# Side-chain replacements in a minibinder against a ribonuclease HI family protein

The target, a ribonuclease HI family protein from an Anaerolineales bacterium: MNLLTMRQNNGPAQPLTIYVDGSLRNLSDAGAAAIALAPGGYFLGWLSRKLARMTNNEAEYNAVLLGLDLAQCLGRRTVEIRSDSEVVVRQVMGLSRVNSTRLRPLHRQTCARIAQFEQVRLHHVPREQNMMADALATLAAAGQLVRMP

The starting binder, 75 residues long: MKKKKRVKLKPSYVEIDGEKVFKVTVTVESDDDDDDDEIEELIDEVLEILEEKKKKDPKVIVKAIIKVAELVESR

This is the structural model for those sequences.
């Protein structure tokens, strides 16, 4: 049905959606991942990165930064980033203060990167809606399935 | 350019006997269907292996699906 009618440039472009997640291994390294889907669930690409030992919130910030990297790799200036970290989403949106000295540089970097886009929307999603990114981040923390720009 | 294959991924949870089971539905779409059967057979074979080994771990499932998606897109 369906998909032949959609190949017509589909009218207005919907925002690129990128799911991001940061994950920790017990007493070891962390990981971050981003996976991009076009409207309808079409796979567009992914990135993942093994991170040094850090806090969960630091890993989640690194995941947002990786999602912005992925959007840039895909040539998109408008993106929606979905994260299951309410802390990071609220801090980046300006709804919560950033009191942690470890998070301040990451928050500053993230905001500076967002300013380079035409539009970035950051949305909180429940963890159940973020399982692909979570799986990728967990694999990256273990040094498996790593993909860098 | 022709024959660009696209992979559609739909993650979800399915309840079986009160247990949530992570599932990803994979669809391969192409303008030309002469390659679709071989790729769909590969995907089915991977999924059958995952089921046979009772792999319900989302990490195992996602790892397999990403590798398949990249293989499909690479020719």
């Amino acid at each position: 049905m369906n998909l032949l009618t959609m190949r017509q440039n589909n009218g207005p472009a919907q925002p690129l959606t990128i799911y991001v997640d940061g994950s920790l291994r017990n007493l070891s390294d962390a990981g971050a991942a981003a996976i991009a889907l076009a409207p309808g669930g079409y796979f567009l690409g992914w990135l993942s990165r093994k991170l040094a030992r850090m806090t969960n919130n630091e890993a989640e910030y690194n995941a947002v930064l990786l999602g912005l990297d992925l959007a840039q790799c895909l040539g998109r200036r408008t993106v929606e980033i979905r994260s299951d970290s309410e802390v990071v989403v609220r801090q980046v949106m300006g709804l919560s203060r950033v009191n942690s000295t470890r998070l301040r540089p990451l928050h500053r970097q993230t905001c500076a990167r967002i300013a380079q886009f035409e539009q970035v929307r950051l949305h909180h999603v429940p963890r159940e809606q973020n399982m692909m990114a979570d799986a990728l981040a967990t694999l990256a923390a273990a040094g498996q399935l790593v993909r860098m720009p | 350019m022709k024959k660009k294959k696209r992979v559609k991924l739909k993650p979800s949870y399915v309840e079986i006997d009160g247990e949530k089971v992570f599932k990803v539905t994979v669809t391969v779409e192409s303008d030309d269907d002469d390659d679709d059967d071989e790729i769909e057979e590969l995907i089915d074979e991977v999924l059958e292996i995952l089921e046979e080994k009772k792999k319900k771990d989302p990490k195992v499932i996602v790892k397999a699906i990403i590798k398949v998606a990249e293989l499909v897109e690479s020719r």

The site on the target combined a strand region around G41, Y42, F43 and W46 with a largely hydrophobic helical face bearing M131, M132, A135, L136 and L139. The binder's first strand lay along the target's strand, with backbone hydrogen bonds from binder V7 to target F43 and from binder L9 to target G41. The binder's second helix covered the hydrophobic surface alongside.

All structures and binding outcomes here were predicted in silico, and none was measured. Each candidate was made from the baseline, the best design up to that point, and compared with it. Replaced residues always belong to the binder.

## Candidate 1: R6->I and L9->Y

With R6->I and L9->Y, predicted affinity decreased sharply. In the baseline's first strand, R6 had rested against target Y42, and L9 against target F43 and M132. The candidate could not be placed reliably. Tyrosine may have been too bulky at position 9, though the two replacements were not separated.

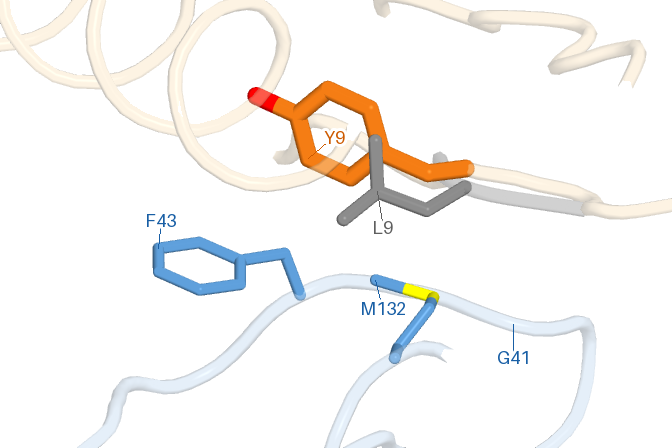
L9->Y (old side chain gray, new orange) near target G41, F43 and M132 (blue), with the candidate overlaid on the earlier pose. In every panel, a dashed line is a polar contact in that particular model; the text counts only contacts that most of the models share.

## Candidate 2: Y13->E and V62->F

Y13->E with V62->F came out far behind in the prediction. Y13, in the first strand, had touched target M131, while V62, in the second helix, sat among target M132, A135 and L136. No dependable binding mode emerged. Either a charge beside methionine or a ring in valine's small space could have been responsible.

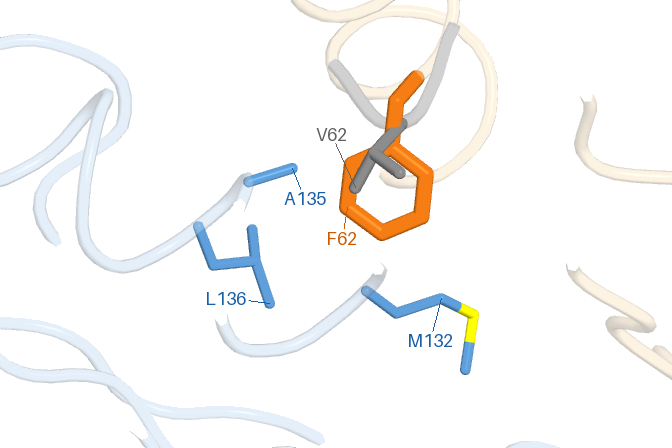
V62->F beside target M132, A135 and L136.

## Candidate 3: V62->A

V62->A alone was expected to give a much weaker binder, and its placement was uncertain. Alanine lacks the two methyl groups with which valine had reached target M132, A135 and L136, so it probably left this hydrophobic patch underfilled.

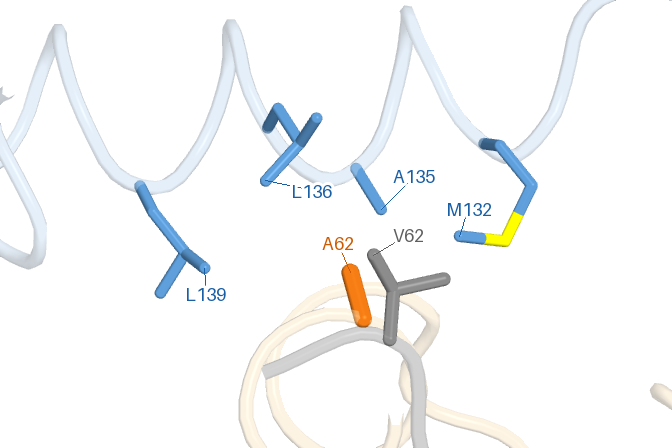
V62->A with target M132, A135, L136 and L139.

## Candidate 4: K8->L and P11->F

The candidate carrying K8->L and P11->F was inferior by the score. L8 kept lysine's contact with target Y42 but lost G40, and F11 met target F43 instead of M132.

The strand pairing slipped by two residues: F11 now hydrogen-bonded to target G41 and L9 to target F43, displacing V7. Proline has no backbone NH to donate, so removing it may have allowed this alternative register.

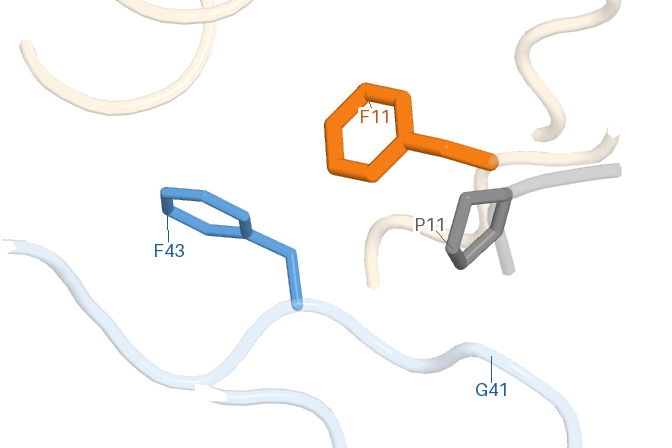
P11->F near target G41 and F43, with the old binder overlaid on the new pose.

## Candidate 5: V21->R

V21->R left predicted affinity essentially unchanged and was not kept. Neither side chain at this second-strand position made lasting contact with the target.

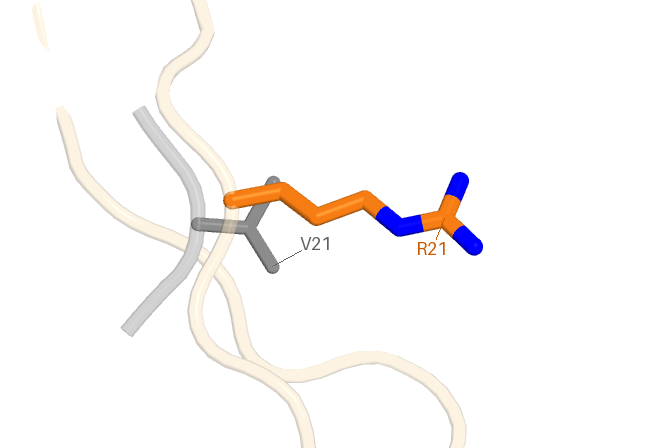
V21->R, with no target residue close enough to draw.

## Candidate 6: D31->E and I66->F

Together, D31->E and I66->F fell far behind in the prediction. D31 lay in a loop off the interface, whereas I66, in the second helix, had touched target F43 and W46. With no trustworthy complex to inspect, the loss could not be assigned to either replacement.

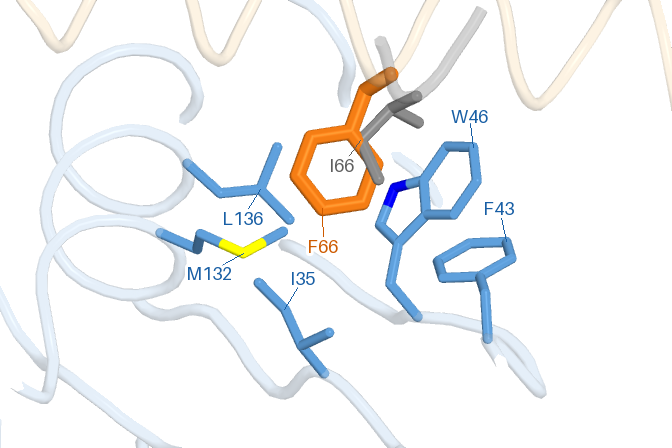
I66->F among target I35, F43, W46, M132 and L136.

## Candidate 7: A69->D

Predicted affinity dropped steeply with A69->D, and the binder found no convincing placement. A69, in the second helix, had faced target F43. Burying a carboxylate against that ring would cost it its water without supplying a partner, a likely reason for the loss.

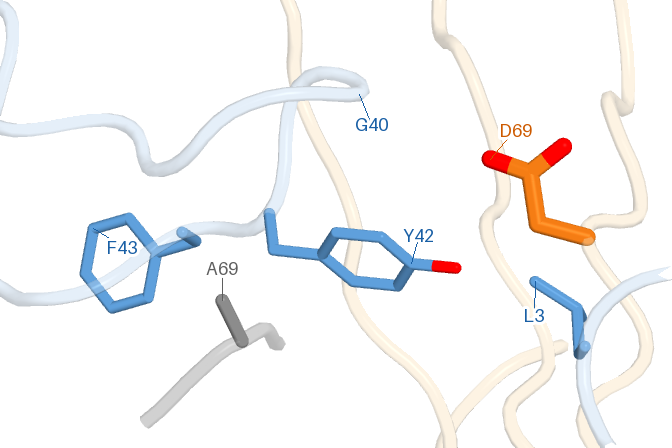
A69->D near target L3, G40, Y42 and F43, with the candidate overlaid on the earlier pose.

## Candidate 8: K20->R and A69->I

K20->R with A69->I came out ahead in the prediction and became the baseline. R20, in the second strand, only grazed target E128, as lysine had. I69 kept the contact with target F43 and offered it more nonpolar surface, a plausible but unisolated source of the gain.

Binder V24 also reached target M132, and binder I66 reached target L145. Binder E70 lost its hydrogen bond and packing with target W46 and its salt bridge to target R147, so these appeared dispensable.

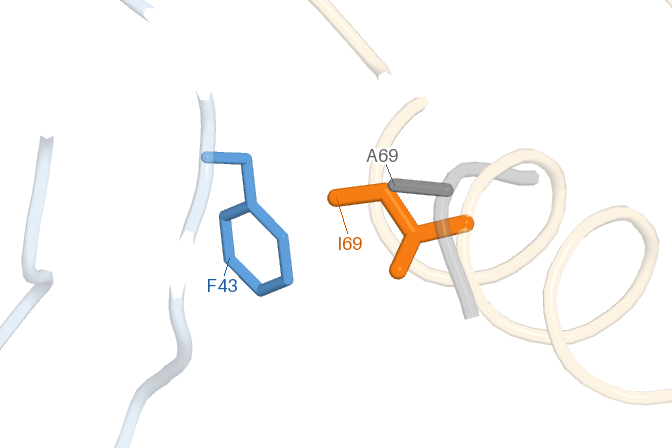
A69->I against target F43.

## Candidate 9: L9->F

L9->F was far inferior by the score and gave no reliable complex. Leucine had fitted against target F43 and M132 while its backbone bonded to G41. A rigid ring probably could not occupy that space with the strands paired, consistent with the earlier tyrosine result.

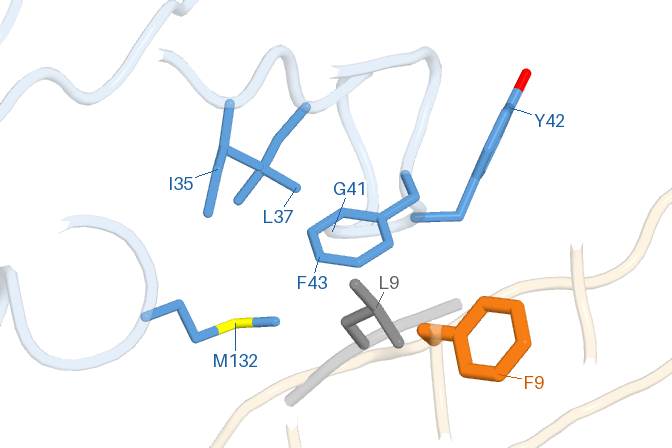
L9->F amid target I35, L37, G41, Y42, F43 and M132.

## Candidate 10: L9->I and P11->M

The combination of L9->I and P11->M was expected to bind much more weakly. Both positions lost target M132, as did binder V24. I9 hydrogen-bonded to target F43 and M11 to target G41, repeating the slip of candidate 4. Both candidates lacked P11, which suggested that proline helped set the register, although isoleucine's different branching may also have mattered.

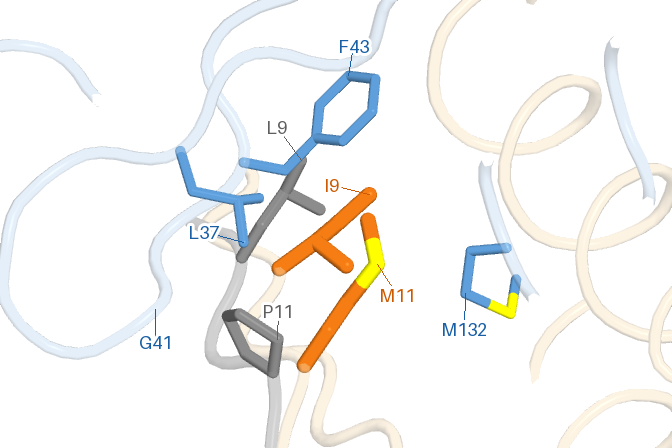
L9->I and P11->M near target L37, G41, F43 and M132, with the old binder overlaid on the new pose.

## Candidate 11: Y13->M

Predicted affinity increased with Y13->M, which was carried forward. Methionine touched target E128 and M131, just as tyrosine had in the baseline, but binder R20 now formed a salt bridge with E128. The slimmer, flexible side chain may have made room for that pair.

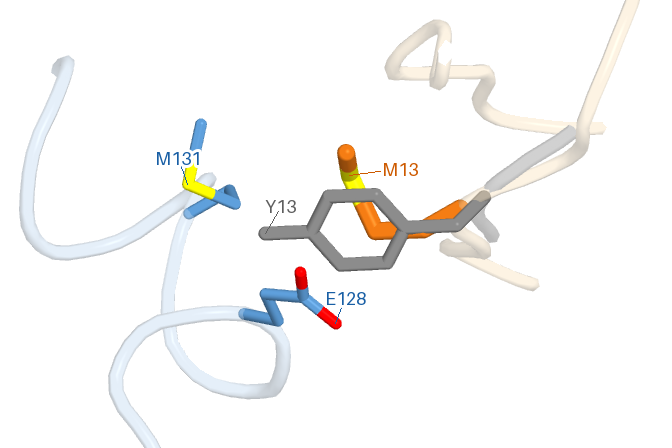
Y13->M beside target E128 and M131.

## Candidate 12: K53->P and I66->F

K53->P with I66->F proved superior by the score, and both entered the baseline. Loop position 53 stayed off the target. I66 had touched target W46, L136 and L145; F66 exchanged L145 for F43, placing its ring by two target aromatics. As the binder resettled, V62 gained target L139, while P58 loosened from target M131 and K63 from target L145.

Aromatic packing may have helped, but I66->F had also been part of the far poorer candidate 6. Its effect could depend on the accompanying replacement or on those adopted in between.

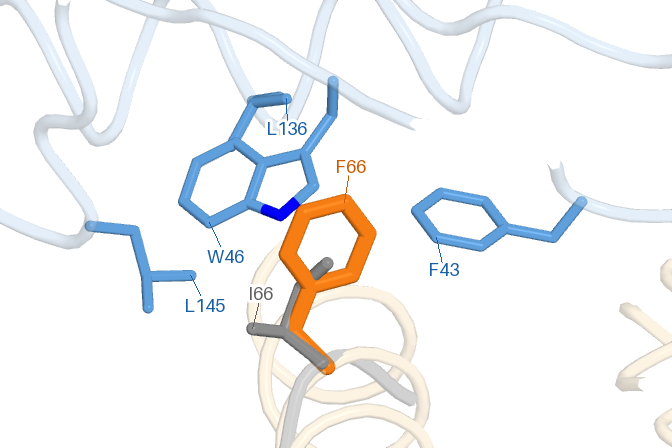
I66->F with target F43, W46, L136 and L145.

## Candidate 13: E19->K

E19->K came out behind in the prediction. This second-strand position engaged the target with neither charge, so the contacts did not explain the decline.

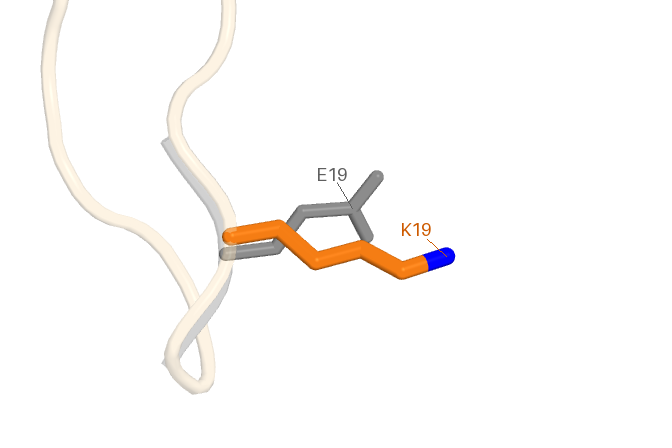
E19->K, with no target residue within drawing range.

## Candidate 14: D44->E and V68->L

With D44->E and V68->L, a weaker binder was expected. These positions, in the first and second helices respectively, stayed clear of the target. Binder K59 gained target A135, but V62 lost target M132, perhaps through a small adjustment of the binder's own packing.

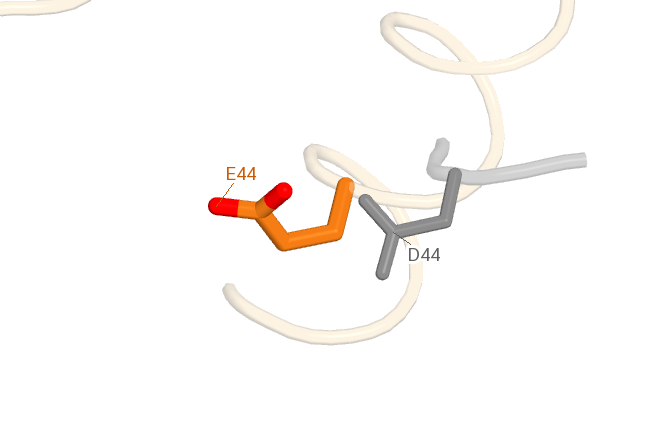
D44->E, with no target residue near enough to show.

## Candidate 15: P58->G

P58->G produced a large decrease in predicted affinity. Proline, early in the second helix, had only brushed target M131 and A135, and glycine retained just the faint A135 contact. The binder moved, bringing M13 against target M131 but breaking the salt bridge from R20 to target E128. Proline's rigidity probably mattered more than its direct contacts.

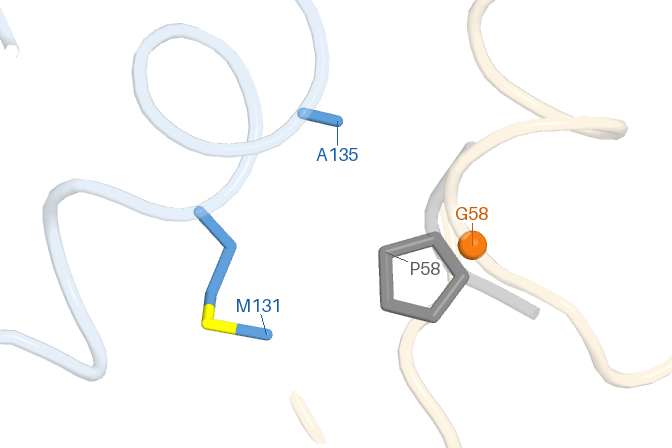
P58->G near target M131 and A135.

## Candidate 16: D17->N and D35->I

D17->N with D35->I finished level in the prediction, and the baseline stood. Both loop positions remained off the interface, where losing two negative charges had little apparent net effect.

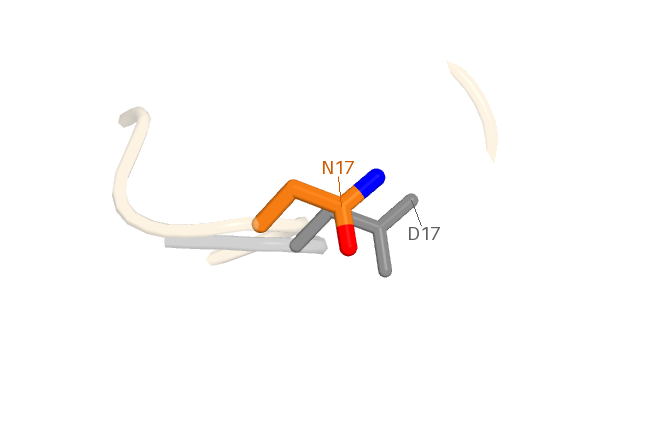
D17->N, with no target residue close enough to appear.

## Candidate 17: K63->T and I69->F

K63->T with I69->F was inferior by the score. K63 had lain along target L139 and hydrogen-bonded to target Q144; the shorter threonine lost that bond and only skimmed L139 and L145. F69 reached target L3 and W46 as well as F43.

Other contacts were gained, including binder F66 with target L145, but binder K59 and V62 both left target L139. Poorer coverage of that leucine may have outweighed the additions, though neither replacement was tested alone.

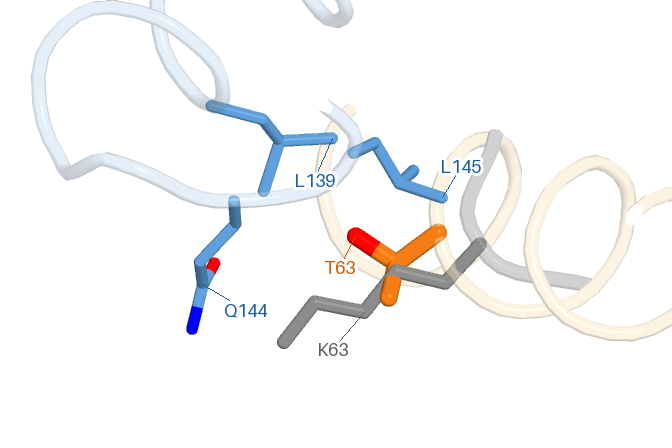
K63->T beside target L139, Q144 and L145.

## The best design

Candidate 12 was the best overall, carrying Y13->M, K20->R, K53->P, I66->F and A69->I. It was predicted to bind far better than the starting design, with a confidently modelled interface.

Its sequence: MKKKKRVKLKPSMVEIDGERVFKVTVTVESDDDDDDDEIEELIDEVLEILEEPKKKDPKVIVKAIFKVIELVESR

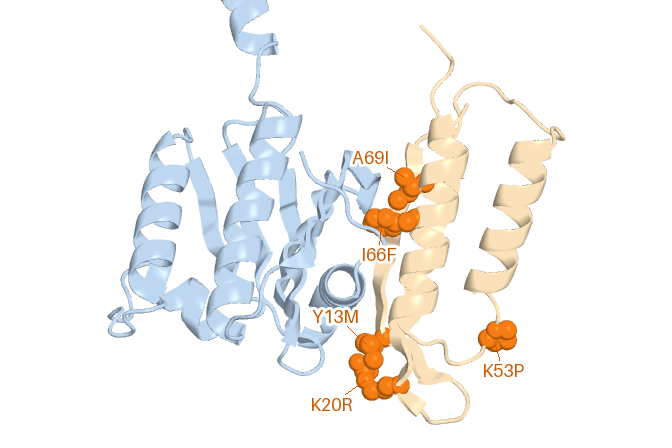
The final complex, with the target pale blue, the binder pale orange and the side chains that differ from the start as orange spheres.

## What this target wants from a binder

The predictions favored a strand paired through binder V7 and L9 with target F43 and G41, with leucine at 9 and proline at 11 against target M132. Binder R6, K8 and E29 covered target Y42, and F22 and V24 added cover over M132.

On the binder's second helix, they favored valine at 62 for the patch around target A135 and L136, and hydrophobic residues facing target F43. The best combination had F66 and I69, although each arrived with another replacement. Long lysines at 59 and 63 covered target L139, with K63 also bonding to Q144. At the edge of the site, methionine at 13 accompanied a salt bridge from R20 to target E128.

The predictions argued against aromatic rings at 9, shrinking V62, an acid at 69 and glycine at 58, and less directly against replacing P11. Positions off the interface were sometimes neutral, but E19->K showed that they could not be assumed free to change.